# Reading a nanobody's interface with HspQ

The surface of heat shock protein HspQ covered here is a patchwork of loops, short strands and a little helix, mixing aromatic and aliphatic side chains with charges of both signs. The binder is a nanobody that reaches this alphaproteobacterial target with all three CDR loops. None of these designs was made or assayed, so every structure and binding outcome is a computed prediction.

Target sequence: MQFSETKFYIGQIINHKRFNYRGVIIDVDLSYSGTEEWYLKMAKSKPSKEQPWYYVIVNNSEIETYVAESNINIDRTGLPINHPQIYTYFDDLTSEGYILKNNNLT

Starting nanobody: QVQLQESGGGLVQAGGSLRLSCAASGGTSSIFMTAWFRQAPGKAREFAAGISFNGAYIDYEDSVKGRFTISRDNAKNTMYLQMNSLKPEDTAVYYCAAQINLFGDGVTGEEDYDYWGKGTQVTVSS

Predicted complex (target, then binder):
């Protein structure tokens, strides 16, 4: 029995292939976990449900979005993400992306 | 709540130009797309042009490509539509629309937009 692999990880900075926005992954589903109604209405390009789907906070906005793995690439710029929720999830930016915040301090 | 206000409509001769503006106010920080739709007399309201919040994605309906240019000024929360080489078939009420959050990939359907302006009339005489 094999577990599905993901191409990207929480804290990784990505670029959306179609809309060309940058963002950082805050969570992942190993397969599409939304409703059928949402999928039919909102995922009009019909990306496969049988791939990872990521929760992403979008650079230079207050937007959170839900995207299929097939629609994103790794960000090549390495630049920080500007989002009001960035430090809700993360502490520092490294060469490999953002490090998850430890909420048990203080 | 987002509020949208169009301006710049009017009467123009065929071959002429107009520039429409759409000023956004209220809770604008979650807007992903803004767009112009138009409704000709007796017809459905249809997508004409759209632009993402950061300007990195722009889409045009085929009949306006090369003649219309959409742009935005984020400091003013204002979107523009420069309409050149106008034709009588461009006569319509033009509506500004805003999409809150992009949880999917739909950007050209009327159903993809959450907030709407009152519209501005553009009339192109022959």
């Amino acid at each position: 029995m094999q577990f599905s692999e993901t191409k990207f990880y929480i804290g990784q900075i990505i670029n959306h292939k179609r809309f060309n926005y940058r963002g950082v992954i805050i969570d992942v589903d190993l397969s599409y976990s939304g409703t059928e109604e949402w999928y039919l209405k909102m995922a009009k390009s019909k990306p496969s449900k049988e791939q990872p789907w990521y929760y992403v906070i979008v650079n230079n906005s207050e937007i959170e979005t839900y995207v299929a793995e097939s629609n994103i690439n790794i960000d090549r710029t390495g630049l920080p993400i500007n989002h009001p929720q960035i430090y809700t999830y993360f502490d520092d930016l490294t060469s490999e992306g953002y490090i998850l915040k430890n909420n048990n301090l203080t | 709540q987002v509020q949208l206000q169009e301006s710049g409509g009017g009467l123009v001769q065929a071959g002429g130009s107009l520039r429409l503006s759409c000023a956004a106010s209220g809770g604008t920080s979650s807007i992903f797309m803004t767009a112009w739709f138009r409704q000709a007399p007796g017809k459905a309201r249809e997508f004409a042009a759209g632009i993402s919040f950061n300007g990195a994605y722009i889409d045009y309906e085929d009949s306006v490509k090369g003649r219309f240019t959409i742009s935005r000024d984020n400091a003013k929360n204002t979107m523009y539509l420069q309409m050149n080489s106008l034709k009588p078939e461009d006569t319509a009420v033009y509506y500004c629309a805003a999409q809150i959050n992009l949880f999917g990939d739909g950007v050209t359907g009327e159903e993809d937009y959450d907030y709407w302006g009152k519209g501005t009339q553009v009339t192109v005489s022959s």

Numbering runs sequentially along each chain, without an antibody scheme. All mutations are in the nanobody, and HspQ residues are marked as the target's. Each round builds on the best design so far and is judged against it.

## Round 1: What does Ser29Arg/Phe32Leu do?

In CDR1, Ser29 hydrogen-bonds to target Glu62, while Phe32 rests against target Phe19, Tyr21 and Ile63.

Prediction: The pair is highly damaging, leaving no reliable binding pose. Leucine may underfill the ring's hydrophobic seat, but the two effects cannot be separated.

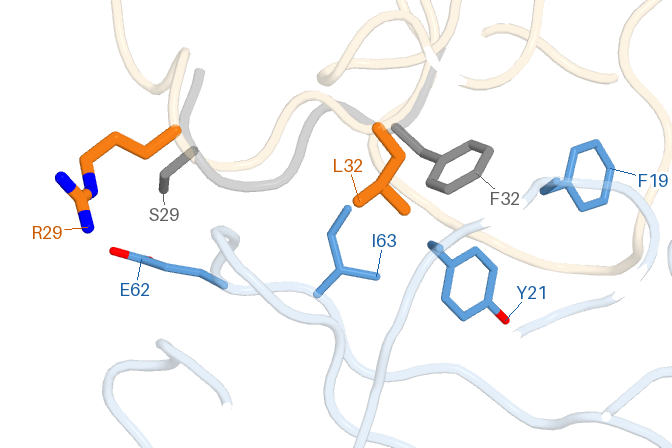
Ser29Arg/Phe32Leu overlaid on the earlier pose near target Phe19, Tyr21, Glu62 and Ile63, with old side chains gray, new ones orange and target residues blue. The close-ups each come from a single predicted structure, whose polar contacts are dashed; some don't hold up in repeat predictions, and the text doesn't count them.

## Round 2: How does Phe32Trp/Asp105Tyr fare?

Phe32 sits in that hydrophobic patch. Asp105, in CDR3, hydrogen-bonds to the target's Ser45 side chain and the backbone of Lys44 and Ser45, while its own backbone bonds to target Arg18 and Met42.

Prediction: Severe damage is expected, and no convincing pose emerges. Tryptophan could crowd the patch, and tyrosine cannot reproduce a compact carboxylate's hydrogen bonds.

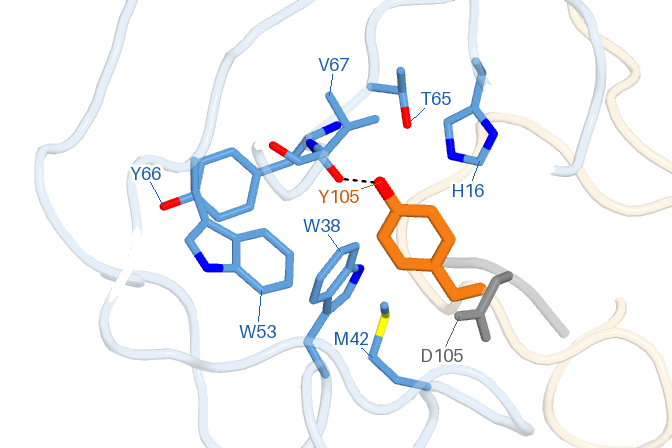
Asp105Tyr with target Trp38, Met42, Thr65 and Tyr66.

## Round 3: What comes of Ser29Arg/Phe103Gly?

Ser29 bonds to target Glu62. Phe103, in CDR3, lies against target Trp38, Met42, Glu64 and Thr65.

Prediction: This combination is advantageous and becomes the best design so far. Arg29 keeps the backbone bond to target Glu62 and adds a salt bridge, while Gly103 only grazes the surface. Charge pairing, a freer loop or both could explain the gain. Arg29 can evidently be accommodated, which casts suspicion on Leu32 in round 1.

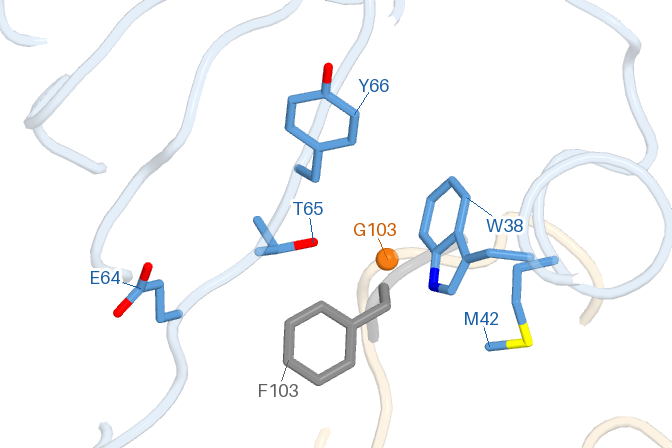
Phe103Gly with target Trp38, Met42, Glu64 and Thr65.

## Round 4: What about Phe53Trp/Asp105Phe?

Phe53, in CDR2, contacts target Tyr21, Val58 and Ser61. Asp105 holds the target's Lys44–Ser45 loop.

Prediction: These mutations are strongly damaging. Trp53 still meets target Tyr21 and Val58, but Phe105 lies against target Trp38 and Met42 with all of aspartate's hydrogen bonds gone. That loss is the likelier cause.

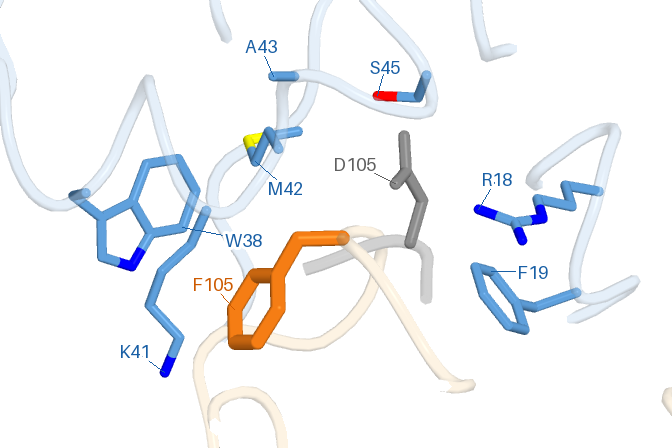
Asp105Phe with target Arg18, Phe19, Trp38, Met42 and Ser45.

## Round 5: Where does Ile100Lys/Leu102Gly/Glu111Asp lead?

Within CDR3, Ile100 has no lasting target contact, Leu102 touches target Thr65, and Glu111 forms a salt bridge with target Lys44.

Prediction: The trio is advantageous, and all three carry forward. Asp111 keeps the bridge and adds a backbone hydrogen bond to target Lys41, while Arg29 gains contact with target Ser61. Lys100 finds no steady partner and Gly102 hardly touches. The loop may settle more comfortably, though no single mutation can claim the credit.

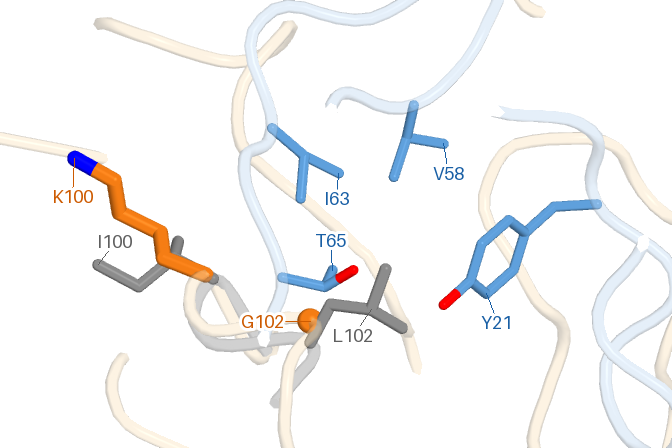
Leu102Gly and Ile100Lys with target Tyr21, Val58, Ile63 and Thr65.

## Round 6: What does Asp105Glu change?

Asp105 combines its hydrogen bonds with packing against target Phe19, Ala43 and Ser45.

Prediction: The extra methylene is damaging. Glu105 retains the bonds and even reaches target Asn71, but leaves target Phe19 and Ala43, and Asp111 loses its salt bridge. With charge unchanged, side-chain length seems to matter here.

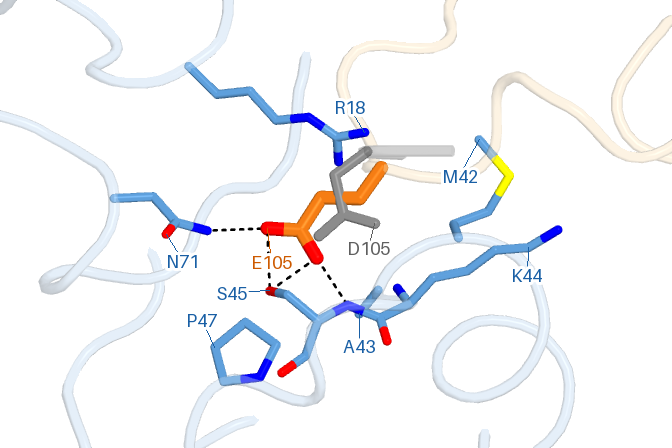
Asp105Glu with target Arg18, Lys44, Ser45 and Asn71.

## Round 7: How does Phe53Glu/Tyr57Glu/Gly104Val turn out?

Phe53 rests on target Tyr21 and Val58. Tyr57, also in CDR2, lies against target Arg18 and Phe19 and hydrogen-bonds to the arginine. Gly104 skims target Phe19, Trp38 and Met42.

Prediction: The set is very damaging, with no dependable pose. Replacing two rings with carboxylates probably sacrifices hydrophobic packing, and valine may constrain CDR3.

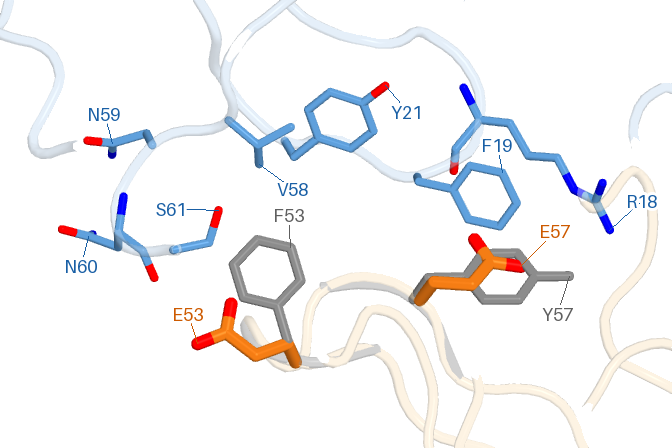
Phe53Glu and Tyr57Glu overlaid on the earlier pose near target Arg18, Phe19, Tyr21 and Val58.

## Round 8: What follows from Ser30Gly/Tyr57Arg/Asp112Ser?

Ser30, in CDR1, brushes target Glu62 and Ile63. Tyr57 leans on target Arg18 and Phe19, and CDR3's Asp112 pairs with target Lys44.

Prediction: Heavy damage results, and the model cannot place the nanobody with confidence. Arg57 would put a positive charge beside target Arg18, and Ser112 cannot form a salt bridge. Any of the three could contribute.

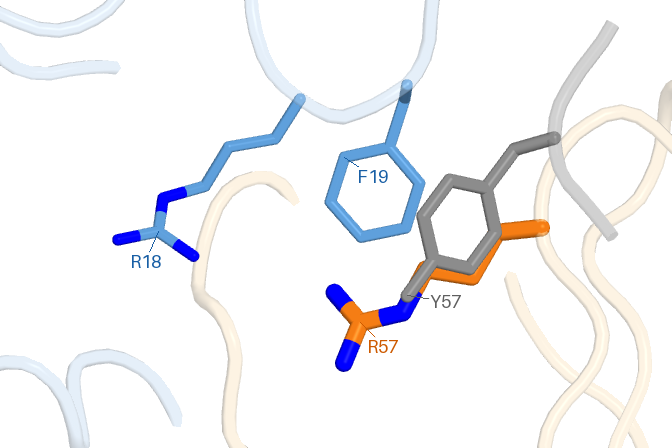
Tyr57Arg with target Arg18 and Phe19.

## Round 9: What does Ser30Gly do alone?

Ser30 makes only glancing contact with target Glu62 and Ile63.

Prediction: The mutation is damaging, though less so than the previous trio. Gly30 grazes only target Ile63, and Arg29 slips off target Ser61. Such small contact changes explain little, but glycine may loosen CDR1.

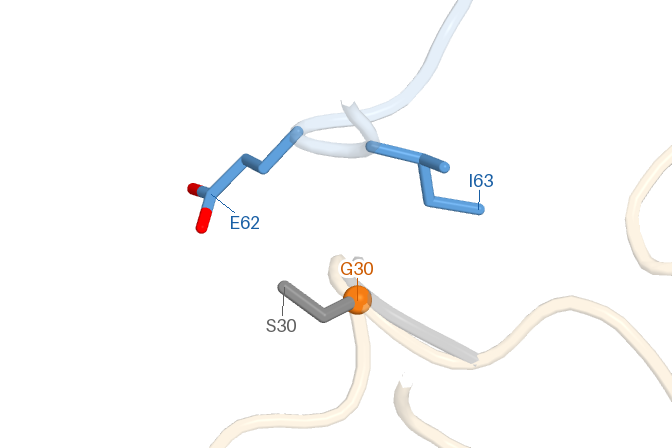
Ser30Gly with target Glu62 and Ile63.

## Round 10: What is the effect of Tyr57Phe?

Tyr57 offers a ring to target Arg18 and Phe19, plus a hydrogen bond to the arginine.

Prediction: Phenylalanine is tolerated, with no appreciable change, and is not carried forward. The bond disappears while the packing stays, suggesting that the ring matters more than the hydroxyl.

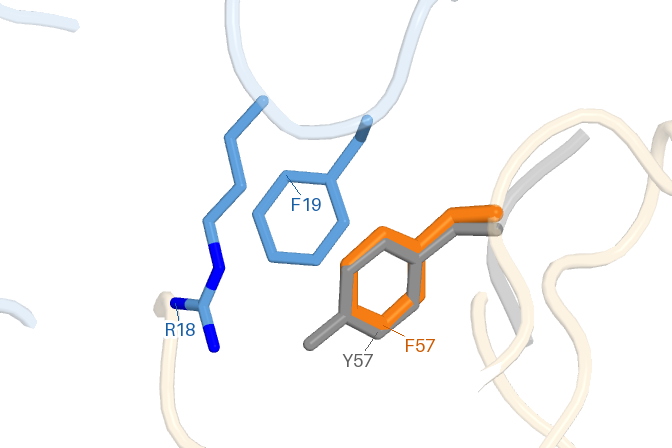
Tyr57Phe with target Arg18 and Phe19.

## Round 11: How does Tyr57Glu/Gly102Leu/Gly106Leu play out?

Tyr57 covers target Arg18 and Phe19. In CDR3, Gly102 skims target Ile63 and Thr65, and Gly106 skims target Met42 and Lys44.

Prediction: Together they are severely damaging. The pose shifts: Glu57 forms a salt bridge with target Arg18, Leu102 bonds to target Glu64 through the backbone, and Leu106 meets target Phe19. Asp105, however, loses its contacts with target Arg18 and Phe19, so the new interactions may come at the expense of a better fit.

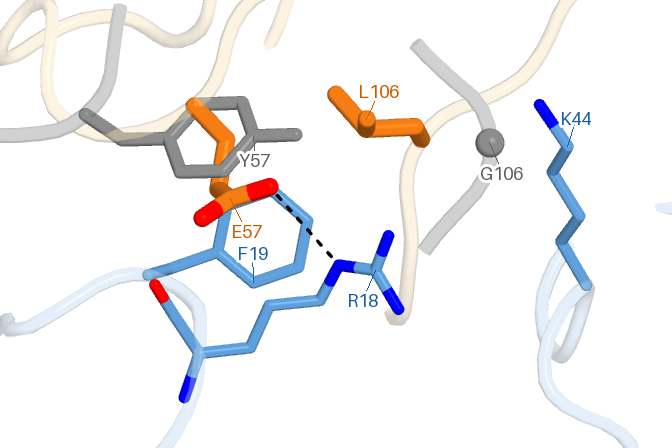
Tyr57Glu and Gly106Leu with target Arg18, Phe19 and Lys44.

## Round 12: What happens with Asn54Arg/Asp105Ser?

Asn54, in CDR2, hydrogen-bonds to the backbone of target Asn20. Asp105 engages target Lys44 and Ser45.

Prediction: This pair is highly damaging, and no credible pose remains. Serine likely lacks the reach and charge to replace aspartate, while arginine may be too long for asparagine's place.

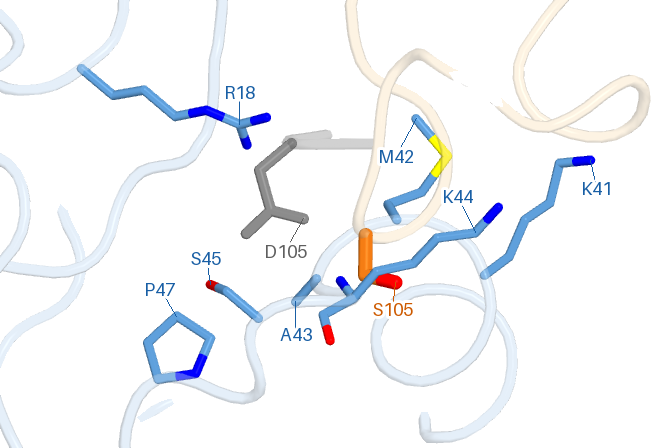
Asp105Ser overlaid on the earlier pose near target Arg18, Met42, Lys44 and Ser45.

## Round 13: What about Phe32Pro/Phe53Leu?

Both phenylalanines touch target Tyr21, with Phe32 also reaching target Phe19 and Ile63, and Phe53 target Val58.

Prediction: Losing both rings is strongly damaging and leaves the pose unresolved. The smaller residues probably cover the patch poorly, and proline may also distort CDR1.

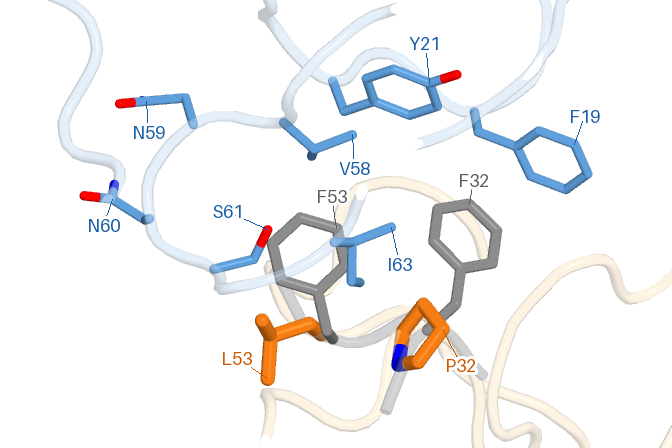
Phe32Pro/Phe53Leu overlaid on the earlier pose near target Phe19, Tyr21, Val58 and Ile63.

## Round 14: What does Ile31Leu/Gly102Gln bring?

Ile31, in CDR1, lightly touches target Ile63, and Gly102 brushes target Ile63 and Thr65.

Prediction: The pair is tolerated, essentially a tie, and is not kept. Leu31 behaves like isoleucine. Gln102 gains a backbone hydrogen bond to target Trp38 and contact with target Met42, while Arg29 leaves target Ser61. These peripheral contacts appear to matter little overall.

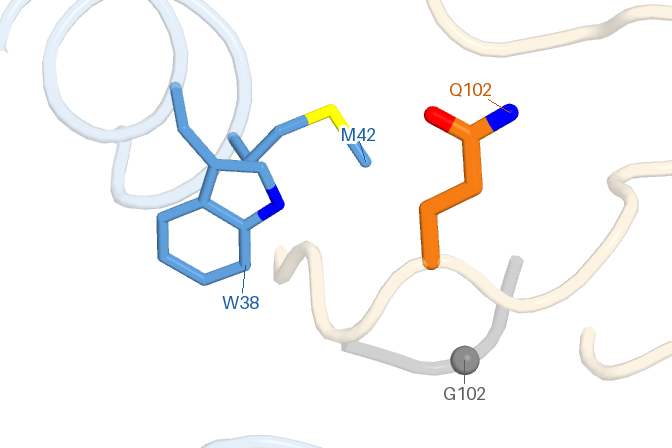
Gly102Gln with target Trp38 and Met42, the old binder overlaid on the new pose.

## Round 15: How does Ser30Arg/Gly103Phe/Asp105Phe fare?

Ser30 grazes target Glu62 and Ile63, Gly103 hovers near target Trp38 and Thr65, and Asp105 bonds to the target's Lys44–Ser45 loop.

Prediction: The combination is very damaging. Arg30 touches target Glu62, Phe103 lies against target Trp38 and Glu64 through Tyr66, and Phe105 meets target Met42 and Val67. Yet position 105's hydrogen bonds and both salt bridges to target Lys44 vanish, and added packing apparently cannot compensate.

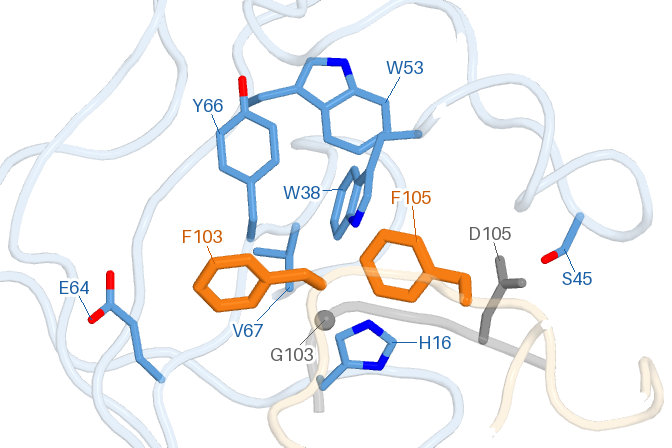
Asp105Phe and Gly103Phe with target Trp38, Ser45, Glu64, Tyr66 and Val67.

## Round 16: What does Asp112Glu change?

Asp112 sits against target Lys44 in a salt bridge.

Prediction: Glutamate is tolerated, making little difference, so aspartate stays. Glu112 keeps the bridge and reaches target Lys41 and Met42. Asp111 loses its own bridge, while Ser30 and Asn54 gain bonds to the target backbone, so gains and losses may cancel.

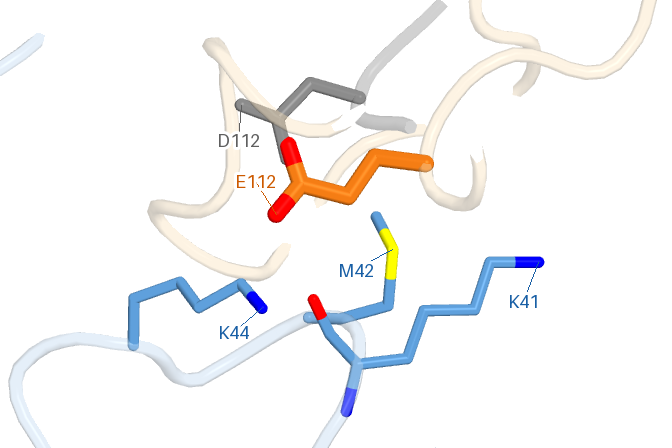
Asp112Glu with target Lys41, Met42 and Lys44.

## Round 17: What comes of Asn101Gly?

Asn101, in CDR3, has no persistent contact with the target.

Prediction: Glycine is advantageous and joins the best design so far. It merely brushes target Ile63, so contacts do not explain the gain. With glycines now spanning positions 101 to 104, the loop may adopt its bound shape with less strain.

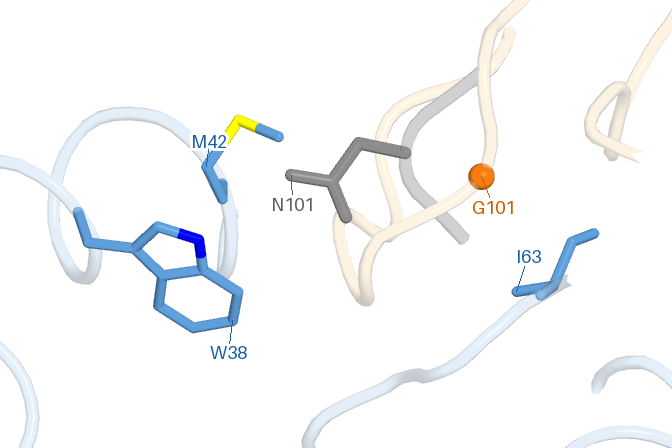
Asn101Gly with target Trp38, Met42 and Ile63.

## Round 18: Where does Arg29Ile/Gly102Ala/Gly104Leu lead?

Arg29 forms a salt bridge with target Glu62. Gly102 skims target Trp38 and Ile63 through Thr65, and Gly104 skims target Met42.

Prediction: Major damage is expected. Ile29 keeps the backbone bond but forfeits the bridge, Ala102 gains a backbone bond to target Thr65, and Leu104 finds only faint contacts. Asp105 trades packing on target Phe19 for target Ser45. Both the lost charge and a bulkier loop are plausible causes.

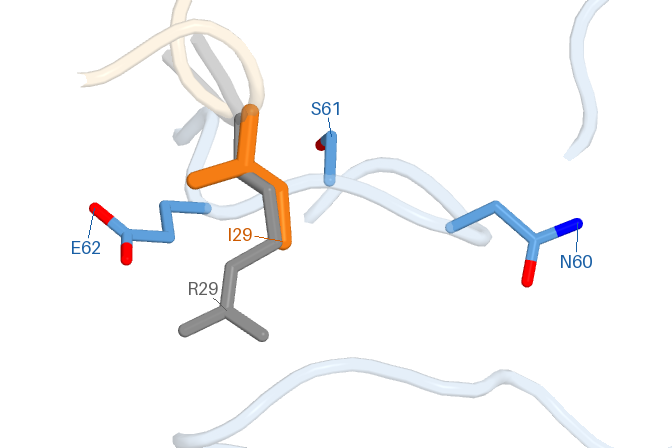
Arg29Ile with target Asn60, Ser61 and Glu62.

## Round 19: What does Arg29Glu/Tyr57Phe/Gly101Ile do?

Arg29 pairs with target Glu62, Tyr57 rests on target Arg18 and Phe19, and Gly101 grazes target Ile63.

Prediction: This trio is severely damaging. Glu29 sets a negative charge beside target Glu62, Phe57 keeps its packing, and Ile101 scarcely reaches target Met42. Since Tyr57Phe alone was neutral earlier, repulsion or the loss of Gly101 is the likelier explanation.

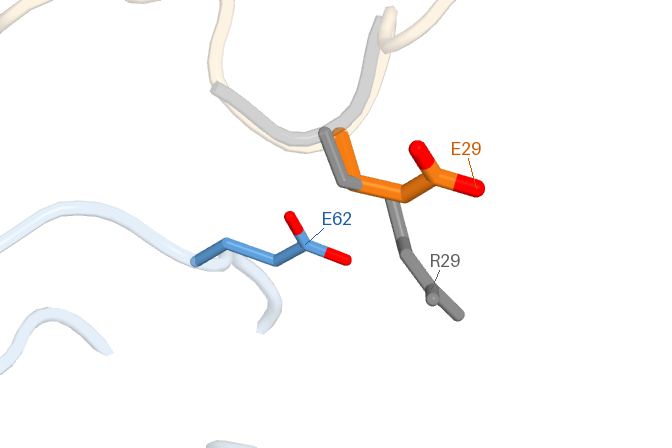
Arg29Glu with target Glu62.

## The best design and what HspQ wants

The overall best comes from round 17 and carries Ser29Arg/Ile100Lys/Asn101Gly/Leu102Gly/Phe103Gly/Glu111Asp. It is predicted to be far better than the start, with a confidently modelled interface.

Final nanobody: QVQLQESGGGLVQAGGSLRLSCAASGGTRSIFMTAWFRQAPGKAREFAAGISFNGAYIDYEDSVKGRFTISRDNAKNTMYLQMNSLKPEDTAVYYCAAQKGGGGDGVTGEDDYDYWGKGTQVTVSS

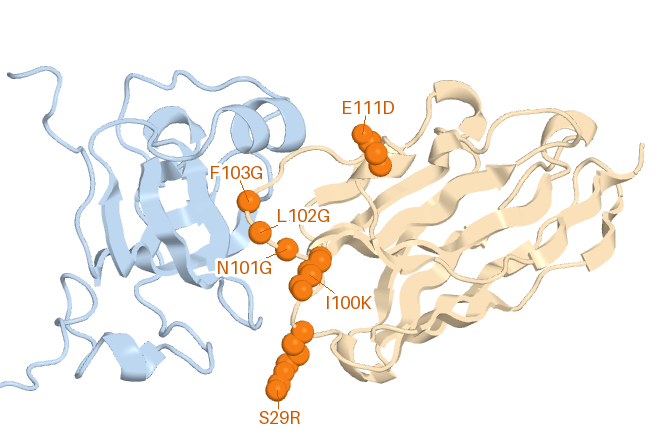
The final complex, with the target pale blue, the binder pale orange and side chains that differ from the start shown as orange spheres.

The predictions favor aspartate at nanobody position 105, bonded into the target's Lys44–Ser45 loop. Every design replacing it fared worse, even with glutamate alone. They also favor aromatic cover for target Phe19, Tyr21, Val58 and Ile63, supplied by Phe32 and Phe53, although neither was mutated alone. Position 57 suits tyrosine or phenylalanine against target Arg18 and Phe19, with Asn54 nearby bonding to the backbone of target Asn20.

Around that core, the models prefer complementary charges: Arg29 facing target Glu62, and acidic residues at 111 and 112 facing target Lys44. Glycine is favored at 101, and the best design also has it at 102 through 104, though glutamine at 102 was tolerated in one pairing.

The predictions argue against glycine at 30, like charges facing target Glu62 or Arg18, and bulky hydrophobic additions to CDR3's glycine-rich stretch, with the last two warnings resting on combined mutations. Above all, they discourage trading Asp105's hydrogen bonds for more hydrophobic contact.